Antibody Fv variants against a bacterial RidA family protein

Target, a bacterial RidA family protein: MRVQFGDTVLLLISGTASVGPNGESLHPGDLRRQARRTFDNIKALLHSEAADWHDVVRTTVYLADMRDYDAFNEVRNAFYREETLIPFPASTCVEARLCRPDLLVEIEAMAVIPANRRA

Starting Fv, numbered sequentially along each chain: VH: EVQLVESGAEVKKPGASVKVSCKASGYTSTTQEIHWVRQAPGQRLEWMGWIKFQRPKTKYSQKFQDRVTITRDTSASTAYMELSSLRSEDTAIYYCARKAPSVDKSTGYPTAFYFYYWGQGTLVTVSS VL: QSALTQPASVSGSPGQSITISCTGTSSDDGGFNFVSWFQQHPGKAPKLMLYDLDFRSSGVSSRFSGSKSGNTASLTISGLQAEDEADYYCSSDADYDSRVFGGGTKLTVL

Computed backbone of the complex, before any changes:
Amino acid sequence: MRVQFGDTVLLLISGTASVGPNGESLHPGDLRRQARRTFDNIKALLHSEAADWHDVVRTTVYLADMRDYDAFNEVRNAFYREETLIPFPASTCVEARLCRPDLLVEIEAMAVIPANRRA
Amino acid sequence: EVQLVESGAEVKKPGASVKVSCKASGYTSTTQEIHWVRQAPGQRLEWMGWIKFQRPKTKYSQKFQDRVTITRDTSASTAYMELSSLRSEDTAIYYCARKAPSVDKSTGYPTAFYFYYWGQGTLVTVSS
Amino acid sequence: QSALTQPASVSGSPGQSITISCTGTSSDDGGFNFVSWFQQHPGKAPKLMLYDLDFRSSGVSSRFSGSKSGNTASLTISGLQAEDEADYYCSSDADYDSRVFGGGTKLTVL
């Protein structure tokens, strides 16, 4: 979703999870692969809007089980280093029952870009 | 579909520099990431670095960081890799490759974004 | 620098199945989850066969499959055909600040 305020665009990336091209759940039971896929799926959505992870200002992370937080955070930090993000997005991570029983993580994101960016 | 076309083969003397170009066609996005990978005869593929067109932002392999410069021309959808202070061991085929993040327009789900599209390769020969 | 270890060569007969291994340097549990496999015929650019361990690129035969056990990823080619004779490289996308390739495995079809 794009929301324009003058010369600034707010991108609202809905909750994204480890899903494939046909919407199927990927890597059931594997929090680390699910987390990485979720970050990569958000990357693809950002690129479709002429944005990238450097434009993300906030994420909200929903974990099915908070005991997975350390594993999730290792994947997140590796992804952020790979993308050379400076600074990291603001983040909140909470435990929540997700909409599909085979999904262990879901992430929503907010990005800010100038309105003159082109896809 | 994406196609990457690299510049032609080069013959250089030790101590010279080479600049290889990689033009993307079928590409309309300013968010593309172009990677450079080389392969010396009989050797493994070696990653050299990447450029993100939009900022631009670059990242270089520690092995090459002192000698490689990756640039781009957004209006031409072209990336460039320049390697300086050439030595005989720099004789290799130099490839550009692109990740292609995409979203299925009908479903809104990511279709495939770990695809690497590869250029045809540019042979750089360094000989005295 | 981290390395991915592959056997230098493997061989098989037409119709057989073969497996090519790719072993990473040991790291904490998540370090080797995002392996890609490339096929390279002589004089050609590499072709992405599998990504994210076991997902096939568009147009790649279902004879190619991927799996992982611990820090070893495997590419399996079933119903081996003459055109499968090529070099095969694994790579890891997620573990480091840079992309790492294995040393390559020459597959010979006898």
């Amino acid at each position: 979703m794009r929301v324009q305020f003058g010369d600034t665009v707010l991108l609202l990336i809905s909750g994204t999870a480890s899903v494939g091209p046909n919407g199927e759940s990927l890597h059931p039971g594997d929090l680390r692969r699910q987390a990485r896929r979720t970050f990569d799926n958000i990357k693809a959505l950002l690129h479709s809007e002429a944005a990238d992870w450097h434009d993300v200002v906030r994420t909200t992370v929903y974990l099915a089980d908070m005991r997975d937080y350390d594993a999730f955070n290792e994947v997140r930090n590796a992804f952020y280093r790979e993308e050379t993000l400076i600074p990291f997005p603001a983040s909140t991570c909470v435990e929540a029952r997700l909409c599909r029983p085979d999904l262990l993580v879901e992430i929503e994101a907010m990005a800010v870009i100038p309105a003159n960016r082109r896809a | 579909e994406v196609q990457l076309v690299e510049s032609g083969a080069e013959v250089k003397k030790p101590g010279a520099s080479v600049k290889v170009s990689c033009k993307a066609s079928g590409y309309t996005s300013t968010t593309q990431e172009i990677h450079w990978v080389r392969q010396a005869p009989g050797q493994r593929l070696e990653w050299m670095g990447w450029i993100k067109f939009q900022r631009p932002k670059t990242k270089y392999s520690q092995k090459f960081q002192d000698r490689v410069t990756i640039t781009r021309d957004t209006s031409a959808s072209t990336a460039y890799m320049e390697l300086s202070s050439l030595r005989s061991e720099d004789t290799a085929i130099y490839y550009c490759a692109r990740k292609a993040p995409s979203v299925d327009k009908s479903t809104g789900y990511p279709t495939a974004f770990y695809f690497y599209y590869w250029g045809q390769g540019t042979l750089v020969t360094v000989s005295s | 620098q981290s390395a991915l270890t592959q056997p230098a060569s493997v061989s098989g007969s037409p119709g057989q199945s073969i497996t090519i291994s790719c072993t990473g340097t040991s790291s904490d549990d998540g370090g080797f989850n995002f392996v890609s496999w490339f096929q390279q015929h002589p004089g050609k650019a590499p072709k992405l066969m599998l990504y994210d361990l076991d997902f096939r690129s568009s147009g790649v035969s279902s004879r190619f499959s991927g799996s992982k056990s611990g820090n070893t990823a495997s590419l399996t080619i079933s119903g081996l055909q003459a055109e499968d004779e090529a070099d095969y490289y694994c790579s890891s996308d997620a573990d480091y600040d840079s992309r790492v390739f294995g040393g390559g495995t020459k597959l010979t079809v006898l």

Every structure and effect reported here was computed rather than measured.

(1) Our model estimated that heavy-chain p.Thr30Arg diminished binding. Thr30, in CDR-H1, had only grazed target Arg118, and the variant could not be placed reliably. Repulsion from the target's arginines was conceivable, but so slight a contact explained little. The starting design remained the baseline.

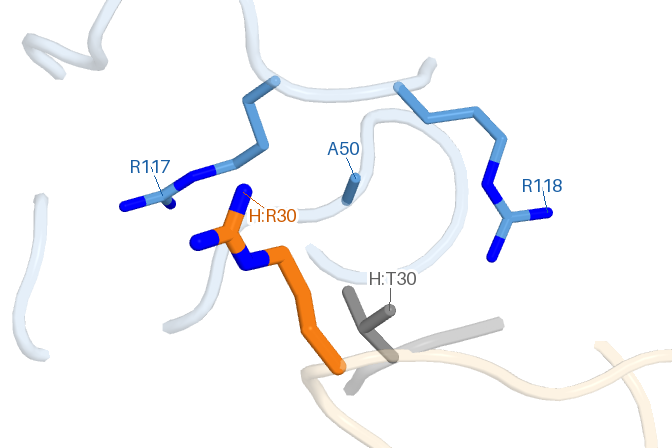
Heavy-chain p.Thr30Arg near target Ala50, Arg117 and Arg118, with the old side chain gray, the new one orange and the target's residues blue. The close-ups each come from a single predicted structure, whose polar contacts are dashed; the description keeps to bonds found in a majority of the models.

(2) Heavy-chain p.Lys52Pro and p.Pro110Val with light-chain p.Asp29Phe came out at much poorer predicted binding. Lys52, in CDR-H2, had held target Glu83 by a salt bridge and a backbone hydrogen bond, neither of which proline can supply. Pro110, in CDR-H3, had rested on target Asn41, while Asp29 had no lasting contact. No dependable complex emerged, and the baseline stood.

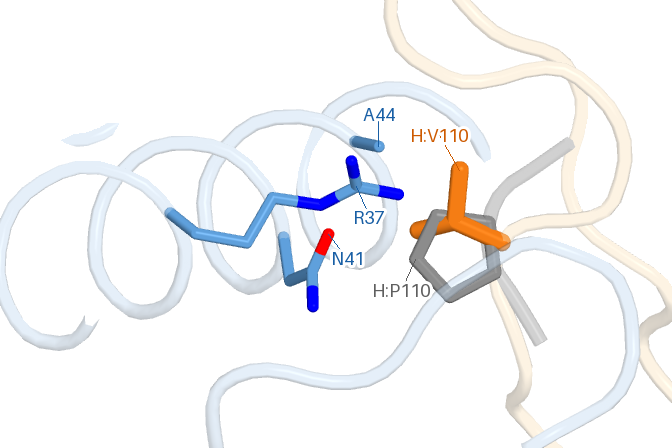
Heavy-chain p.Pro110Val with target Arg37, Asn41 and Ala44.

(3) Introducing heavy-chain p.Gln54Val lowered the predicted affinity. This CDR-H2 glutamine had hydrogen-bonded to the target's Ala50 backbone and to Arg117, against which it also lay. The variant's placement was uncertain, but short, β-branched valine may have lacked the reach for this site. It was dropped.

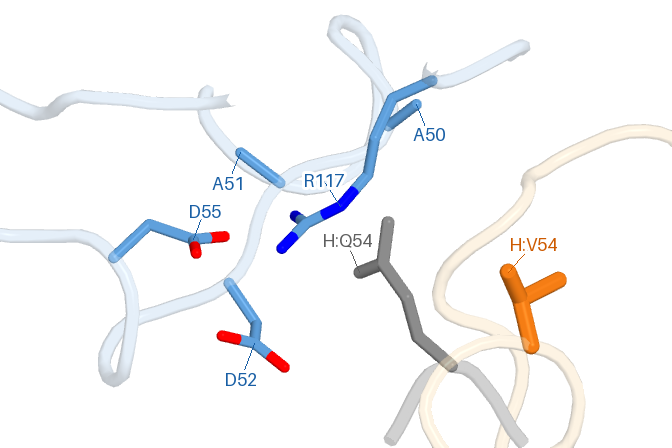
Heavy-chain p.Gln54Val laid onto the earlier design's pose, with target Ala50, Asp52 and Arg117.

(4) The likely effect of heavy-chain p.Tyr109Pro and p.Pro110Tyr with light-chain p.Asp29Ala and p.Asp52Pro was far weaker predicted binding. Tyr109 had covered the target loop from Val19 to Gly23, and light-chain Asp52 had bonded to target His27 and paired with Arg37. Losing the ring and the charge while moving a proline within CDR-H3 could have disrupted both patches. The model found no convincing arrangement, and nothing was kept.

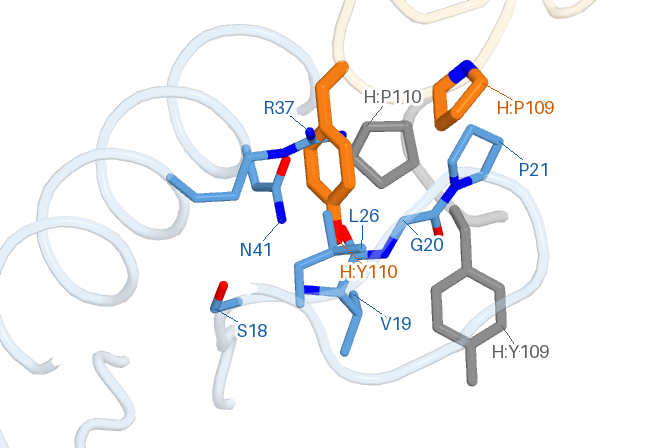
Heavy-chain p.Tyr109Pro and p.Pro110Tyr laid onto the earlier design's pose, with target Val19, Pro21, Arg37 and Asn41.

(5) Our model estimated that heavy-chain p.Thr31Val, p.Lys57Ile and p.Val103Ile together boosted binding. Ile57 kept the lysine's contact with target His54 and added Thr84, while Ile103 stayed on target Leu45. Val31 lost the threonine's hold on target His47, Ala50 and Ala51, though neighbouring Gln32 picked up His47. Better nonpolar packing was a plausible reason, with no substitution isolated. This became the baseline.

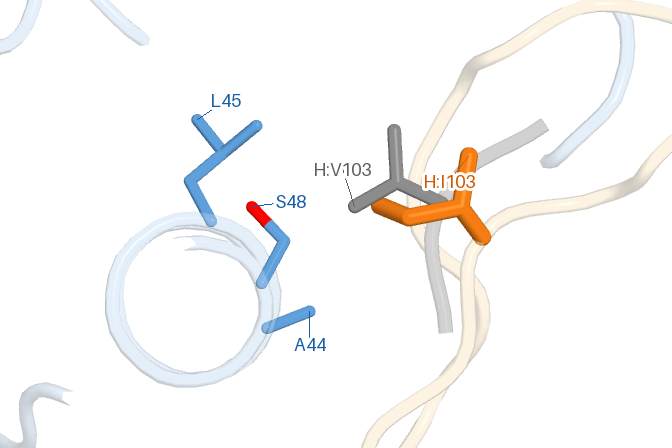
Heavy-chain p.Val103Ile with target Ala44, Leu45 and Ser48.

(6) Heavy-chain p.Gln54Asn with light-chain p.Asn33Ser, p.Leu53Ile and p.Tyr96Lys left predicted binding about the same. Asn54 and Ser33 lacked the earlier hydrogen bonds to target Ala50 and Arg33, respectively, and Lys96 left target Arg36 and Ala78. Ile53 still lay against target Arg33, and heavy-chain Val31 settled onto target His47 and Ala50. The lost contacts were perhaps dispensable or compensated. The baseline was unchanged.

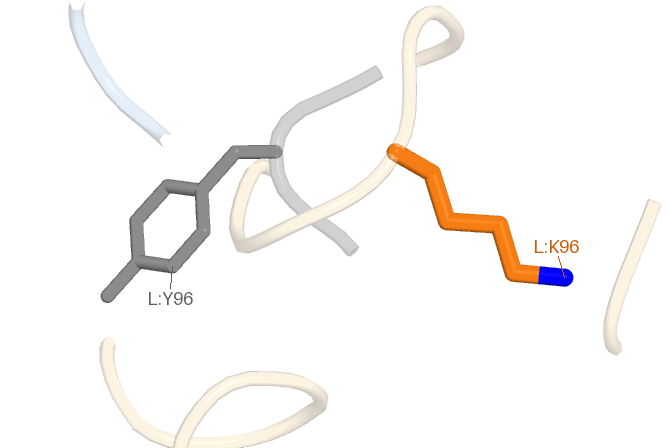
Light-chain p.Tyr96Lys, with the old binder laid onto the new pose and no target residue close enough to draw.

(7) Introducing heavy-chain p.Thr30Arg into the current baseline raised the predicted affinity. Thr30 had made no persistent contact, whereas Arg30 lay against target Arg117. Arginines can stack despite their like charges. Heavy-chain Val31 also gained target His47 and Ala50, while Gln32 and Thr107 lost contacts. The same substitution had hurt in variant 1, so its value apparently depended on its surroundings, possibly the adjacent valine. It was carried forward.

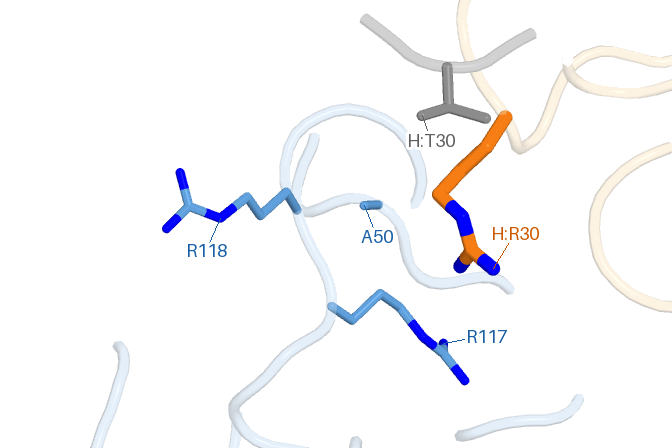
Heavy-chain p.Thr30Arg with target Ala50, Arg117 and Arg118.

(8) The likely effect of heavy-chain p.Lys52Asn and p.Arg55His with light-chain p.Phe55Trp was weaker modelled binding. Asn52 exchanged the lysine's bonds to target His54 and Glu83 for a hydrogen bond to target Asp52. His55 still touched target His54 and bonded to Asp55, but lacked the arginine's salt bridges to both aspartates. Trp55 stayed on target Leu26. Removing both positive charges from this acidic patch may have been the cost, and the variant was set aside.

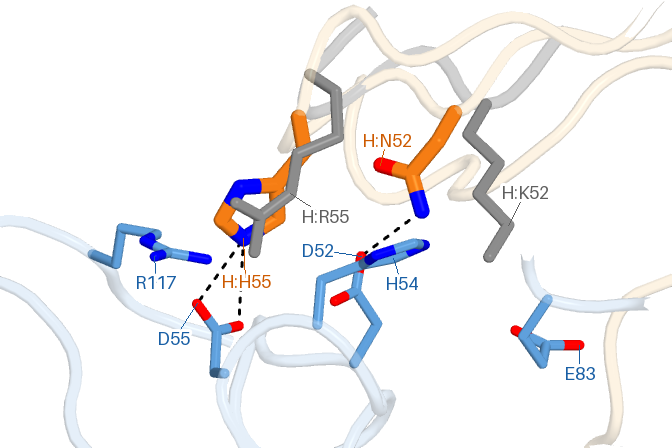
Heavy-chain p.Arg55His and p.Lys52Asn with target Asp52, His54, Asp55 and Glu83.

(9) Our model estimated that heavy-chain p.Val31Lys and p.Tyr109Gln with light-chain p.Phe55Pro diminished binding. Lys31 kept target Ala50 but lost His47 and brought its charge near Arg117. Gln109 left the target's Val19 to Gly23 loop for Leu45, and Pro55 shifted from target Leu26 to Pro21. Repulsion and the loss of flat aromatic surfaces were both plausible causes. The baseline held.

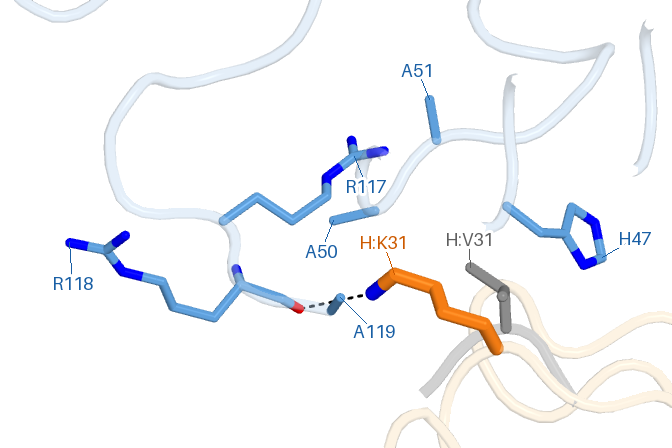
Heavy-chain p.Val31Lys with target His47, Ala50 and Arg117.

(10) Heavy-chain p.Ser29Asn, p.Arg55Ser and p.Tyr109Thr amounted to much poorer predicted binding. Ser55 lost the salt bridges to target Asp52 and Asp55 and only brushed His54. Thr109 left the target loop uncovered, and heavy-chain Thr107 lost its bond to the Pro21 backbone there. Asn29 reached target Ala119 and heavy-chain Lys52 paired with target Asp52, but these apparently could not offset shrinking two large side chains. None was retained.

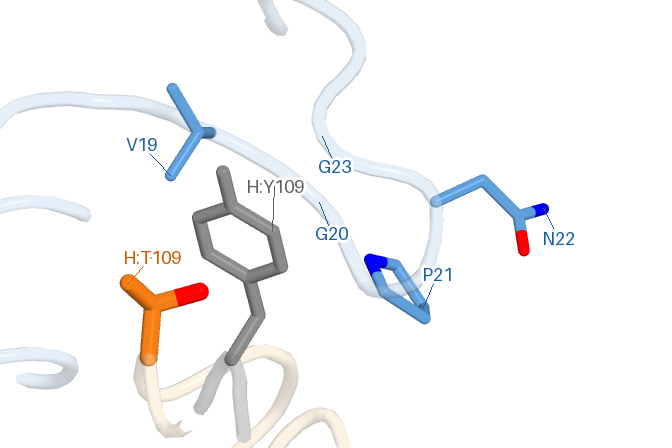
Heavy-chain p.Tyr109Thr with the target loop from Val19 to Gly23.

(11) Introducing heavy-chain p.Lys59Phe, p.Thr107Asp and p.Pro110Gly with light-chain p.Asp28Tyr sharply lowered the predicted affinity. Lys59 and Asp28 had been marginal contacts. Thr107, however, had bonded to the target's Pro21 backbone, and Pro110 had sat on target Asn41 and Ala44 with a backbone bond to Arg37. Glycine would remove that packing and might loosen CDR-H3, although there was no trustworthy complex to inspect. The baseline stayed.

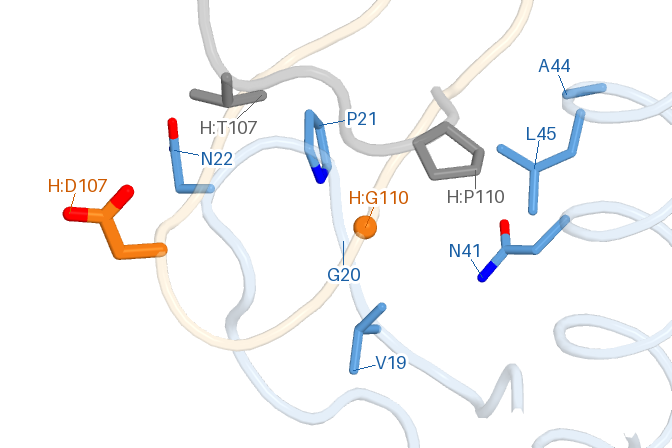
Heavy-chain p.Pro110Gly and p.Thr107Asp laid onto the earlier design's pose, with target Pro21, Asn41 and Ala44.

(12) The likely effect of heavy-chain p.Ser29Tyr and p.Ile57Asn with light-chain p.Asp28Glu and p.Asp52Leu was far weaker computed binding. Ser29 and Asp28 had scarcely met the target. Ile57 had fitted against target His54 and Thr84, and light-chain Asp52 had hydrogen-bonded to target His27 and Arg33. Making a packing residue polar and an acid greasy probably suited neither site, though the docking remained unresolved. The variant was discarded.

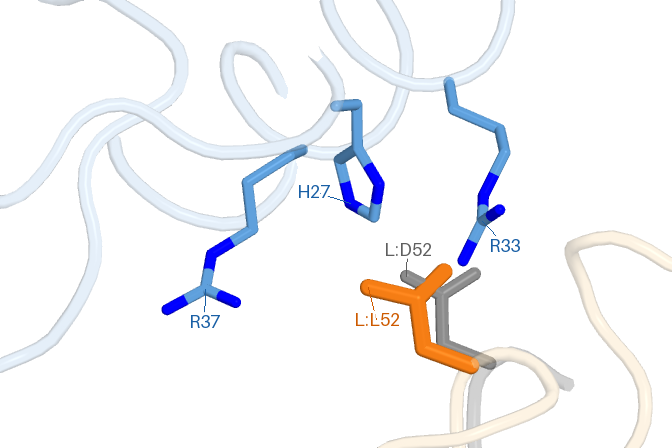
Light-chain p.Asp52Leu laid onto the earlier design's pose, with target His27, Arg33 and Arg37.

(13) Our model estimated that heavy-chain p.Lys52Tyr, p.Arg55Glu and p.Tyr109Phe with light-chain p.Asp93Arg greatly diminished binding. Lys52 and Arg55 had paired with target Glu83, Asp52 and Asp55, so the variant removed those bridges and pointed an acid at acids. Phe109 kept the ring that had covered the target loop, and Asp93 had merely skirted target Arg36 and Glu82. Charge mismatch was my main suspect, but no reliable geometry supported it. The baseline stood.

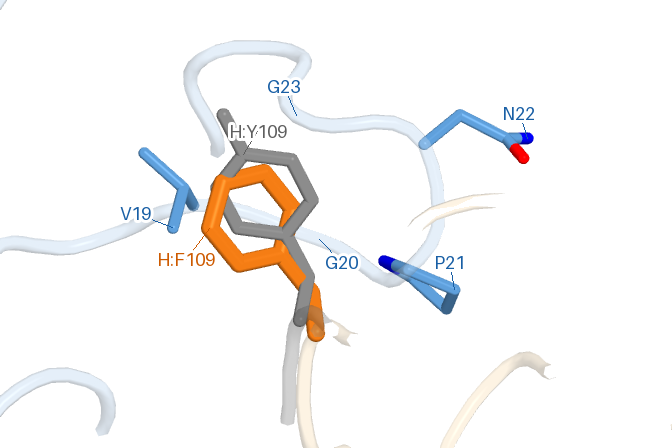
Heavy-chain p.Tyr109Phe with the target loop from Val19 to Gly23.

(14) Heavy-chain p.Arg55Tyr and p.Phe113Tyr with light-chain p.Asn33Asp and p.Asp95Ser yielded improved predicted binding. Tyr55 spread over target Asp52, His54 and Asp55, hydrogen-bonding to Asp55 and the Asp52 backbone, while heavy-chain Lys52 took over the salt bridge to Asp52. Position 55 thus seemed able to do without charge, given a large ring and a donor. Tyr113 kept target Lys43 and traded His47 for Asp40. Light-chain Asp33 moved from target Arg33 to Arg32, and Ser95 withdrew from target Glu82. All four entered the baseline, their shares unknown.

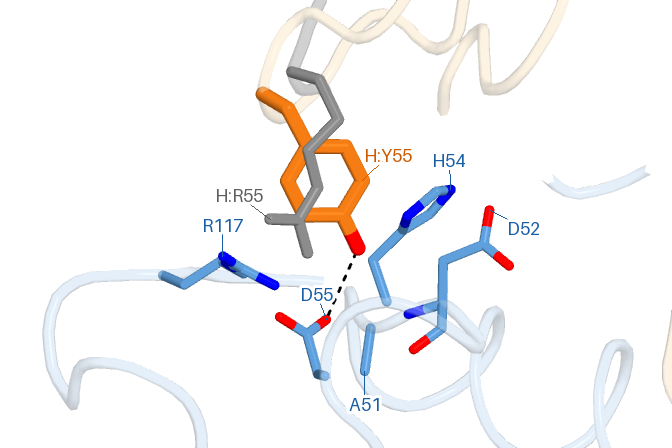
Heavy-chain p.Arg55Tyr with target Asp52, His54, Asp55 and Arg117.

(15) Introducing heavy-chain p.Ile103Leu with light-chain p.Gly30Tyr, p.Phe34Leu and p.Asp54His lowered the predicted affinity, and the Fv shifted on the target. Phe34 had spanned target Arg32, Arg33, Arg36 and Val75, whereas Leu34 reached only Arg37. Light-chain position 54 lost its salt bridge to target Arg33. These losses may have outweighed Tyr30's new contacts with target Arg36, Ala78 and Glu82. Leu103 kept target Leu45, swapping Ala44 for Ser48. The variant was not kept.

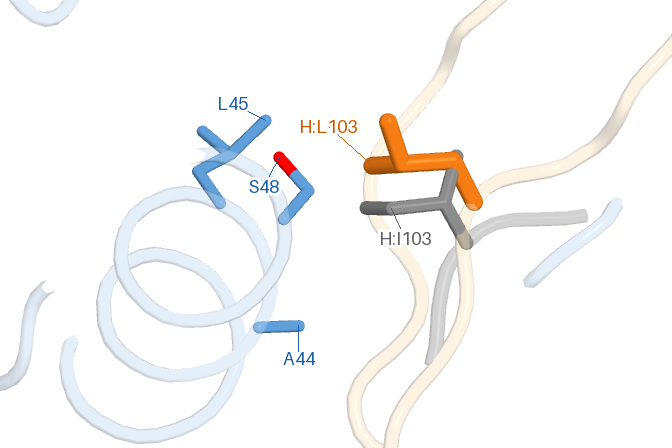
Heavy-chain p.Ile103Leu with target Ala44, Leu45 and Ser48.

(16) The likely effect of heavy-chain p.Lys52Ser and p.Ser102Leu with light-chain p.Asp33Pro and p.Phe55Ile was far weaker predicted binding. Lys52 had bridged target Asp52 and Glu83 and bonded to His54; serine reached none of them, which was perhaps the heaviest loss. Leu102 found no stable partner, Pro33 left target Arg32, and Ile55 slid from target Leu26 to Pro21. The baseline was retained.

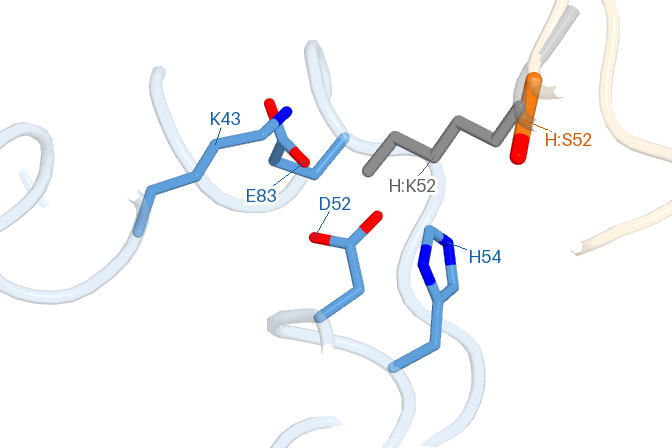
Heavy-chain p.Lys52Ser with target Lys43, Asp52, His54 and Glu83.

(17) Our model estimated that heavy-chain p.Trp50Tyr, p.Gln54Leu and p.Pro101Ala with light-chain p.Asp93Tyr boosted binding. Trp50 had simply leaned on target Glu83 and Thr84, whereas Tyr50 hydrogen-bonded to Thr84 and the Glu82 and Glu83 backbone. Leu54 kept target Arg117 and added Ala51, suggesting that valine's earlier problem was shape rather than hydrophobicity. Tyr93 exchanged a salt bridge to target Arg36 for packing and a hydrogen bond at Glu82. Ala101 lost target His47 and only grazed Ala44. The new hydrogen bonds plausibly contributed, and all four substitutions were kept.

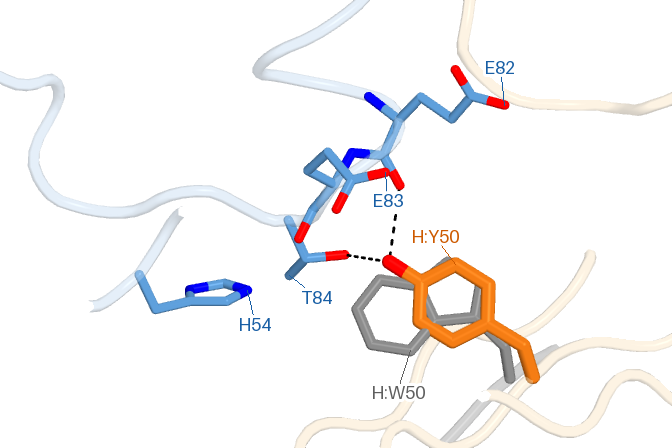
Heavy-chain p.Trp50Tyr with target His54, Glu82, Glu83 and Thr84.

Variant 17 was the best overall, with a confidently modelled interface and predicted binding far above that of the starting design.

Final Fv: VH: EVQLVESGAEVKKPGASVKVSCKASGYTSRVQEIHWVRQAPGQRLEWMGYIKFLYPITKYSQKFQDRVTITRDTSASTAYMELSSLRSEDTAIYYCARKAASIDKSTGYPTAYYFYYWGQGTLVTVSS VL: QSALTQPASVSGSPGQSITISCTGTSSDDGGFDFVSWFQQHPGKAPKLMLYDLDFRSSGVSSRFSGSKSGNTASLTISGLQAEDEADYYCSSYASYDSRVFGGGTKLTVL

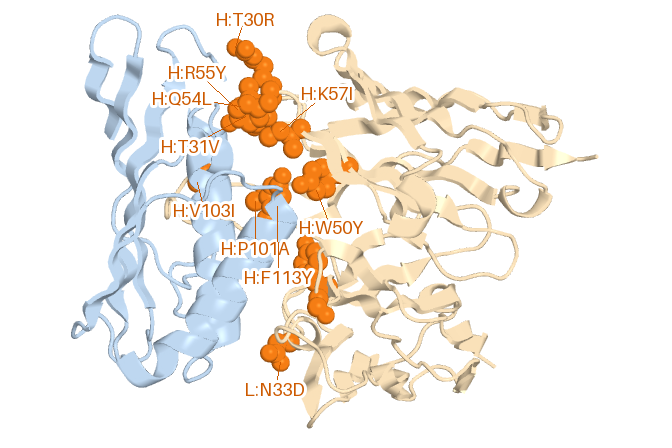
The whole final complex, target pale blue and binder pale orange, with side chains that differ from the start as orange spheres.

Most substitutions came in groups, so the preferences that follow are inferences. Against the target's acidic patch of Asp52, Asp55, Glu82 and Glu83, the predictions favored heavy-chain Lys52 for salt bridges, with tyrosines at heavy-chain 50 and 55 and light-chain 93 as hydrogen-bonding rings. Around it they favored aliphatic heavy-chain side chains: Val31 on target His47 and Ala50, Leu54 on Ala51 and Arg117, Ile57 on His54 and Thr84, and Ile103 on Leu45. Heavy-chain Arg30 helped in only one of two backgrounds.

In CDR-H3, the predictions favored Tyr109 and Thr107 on the target loop around Pro21, rigid Pro110 on target Asn41 and Ala44, and an aromatic at 113 over target Asp40 and Lys43. On the light chain they favored Phe34 across the target's arginine-rich helix, aspartates at 52 and 54 near target Arg33, and Phe55 on target Leu26.

Every variant that replaced heavy-chain Lys52, Tyr109 or Pro110, or light-chain Asp52 or Phe55, had weaker predicted binding. The predictions argued for leaving those alone, and for avoiding a small or acidic side chain at heavy-chain 55, valine at heavy-chain 54 and lysine at heavy-chain 31.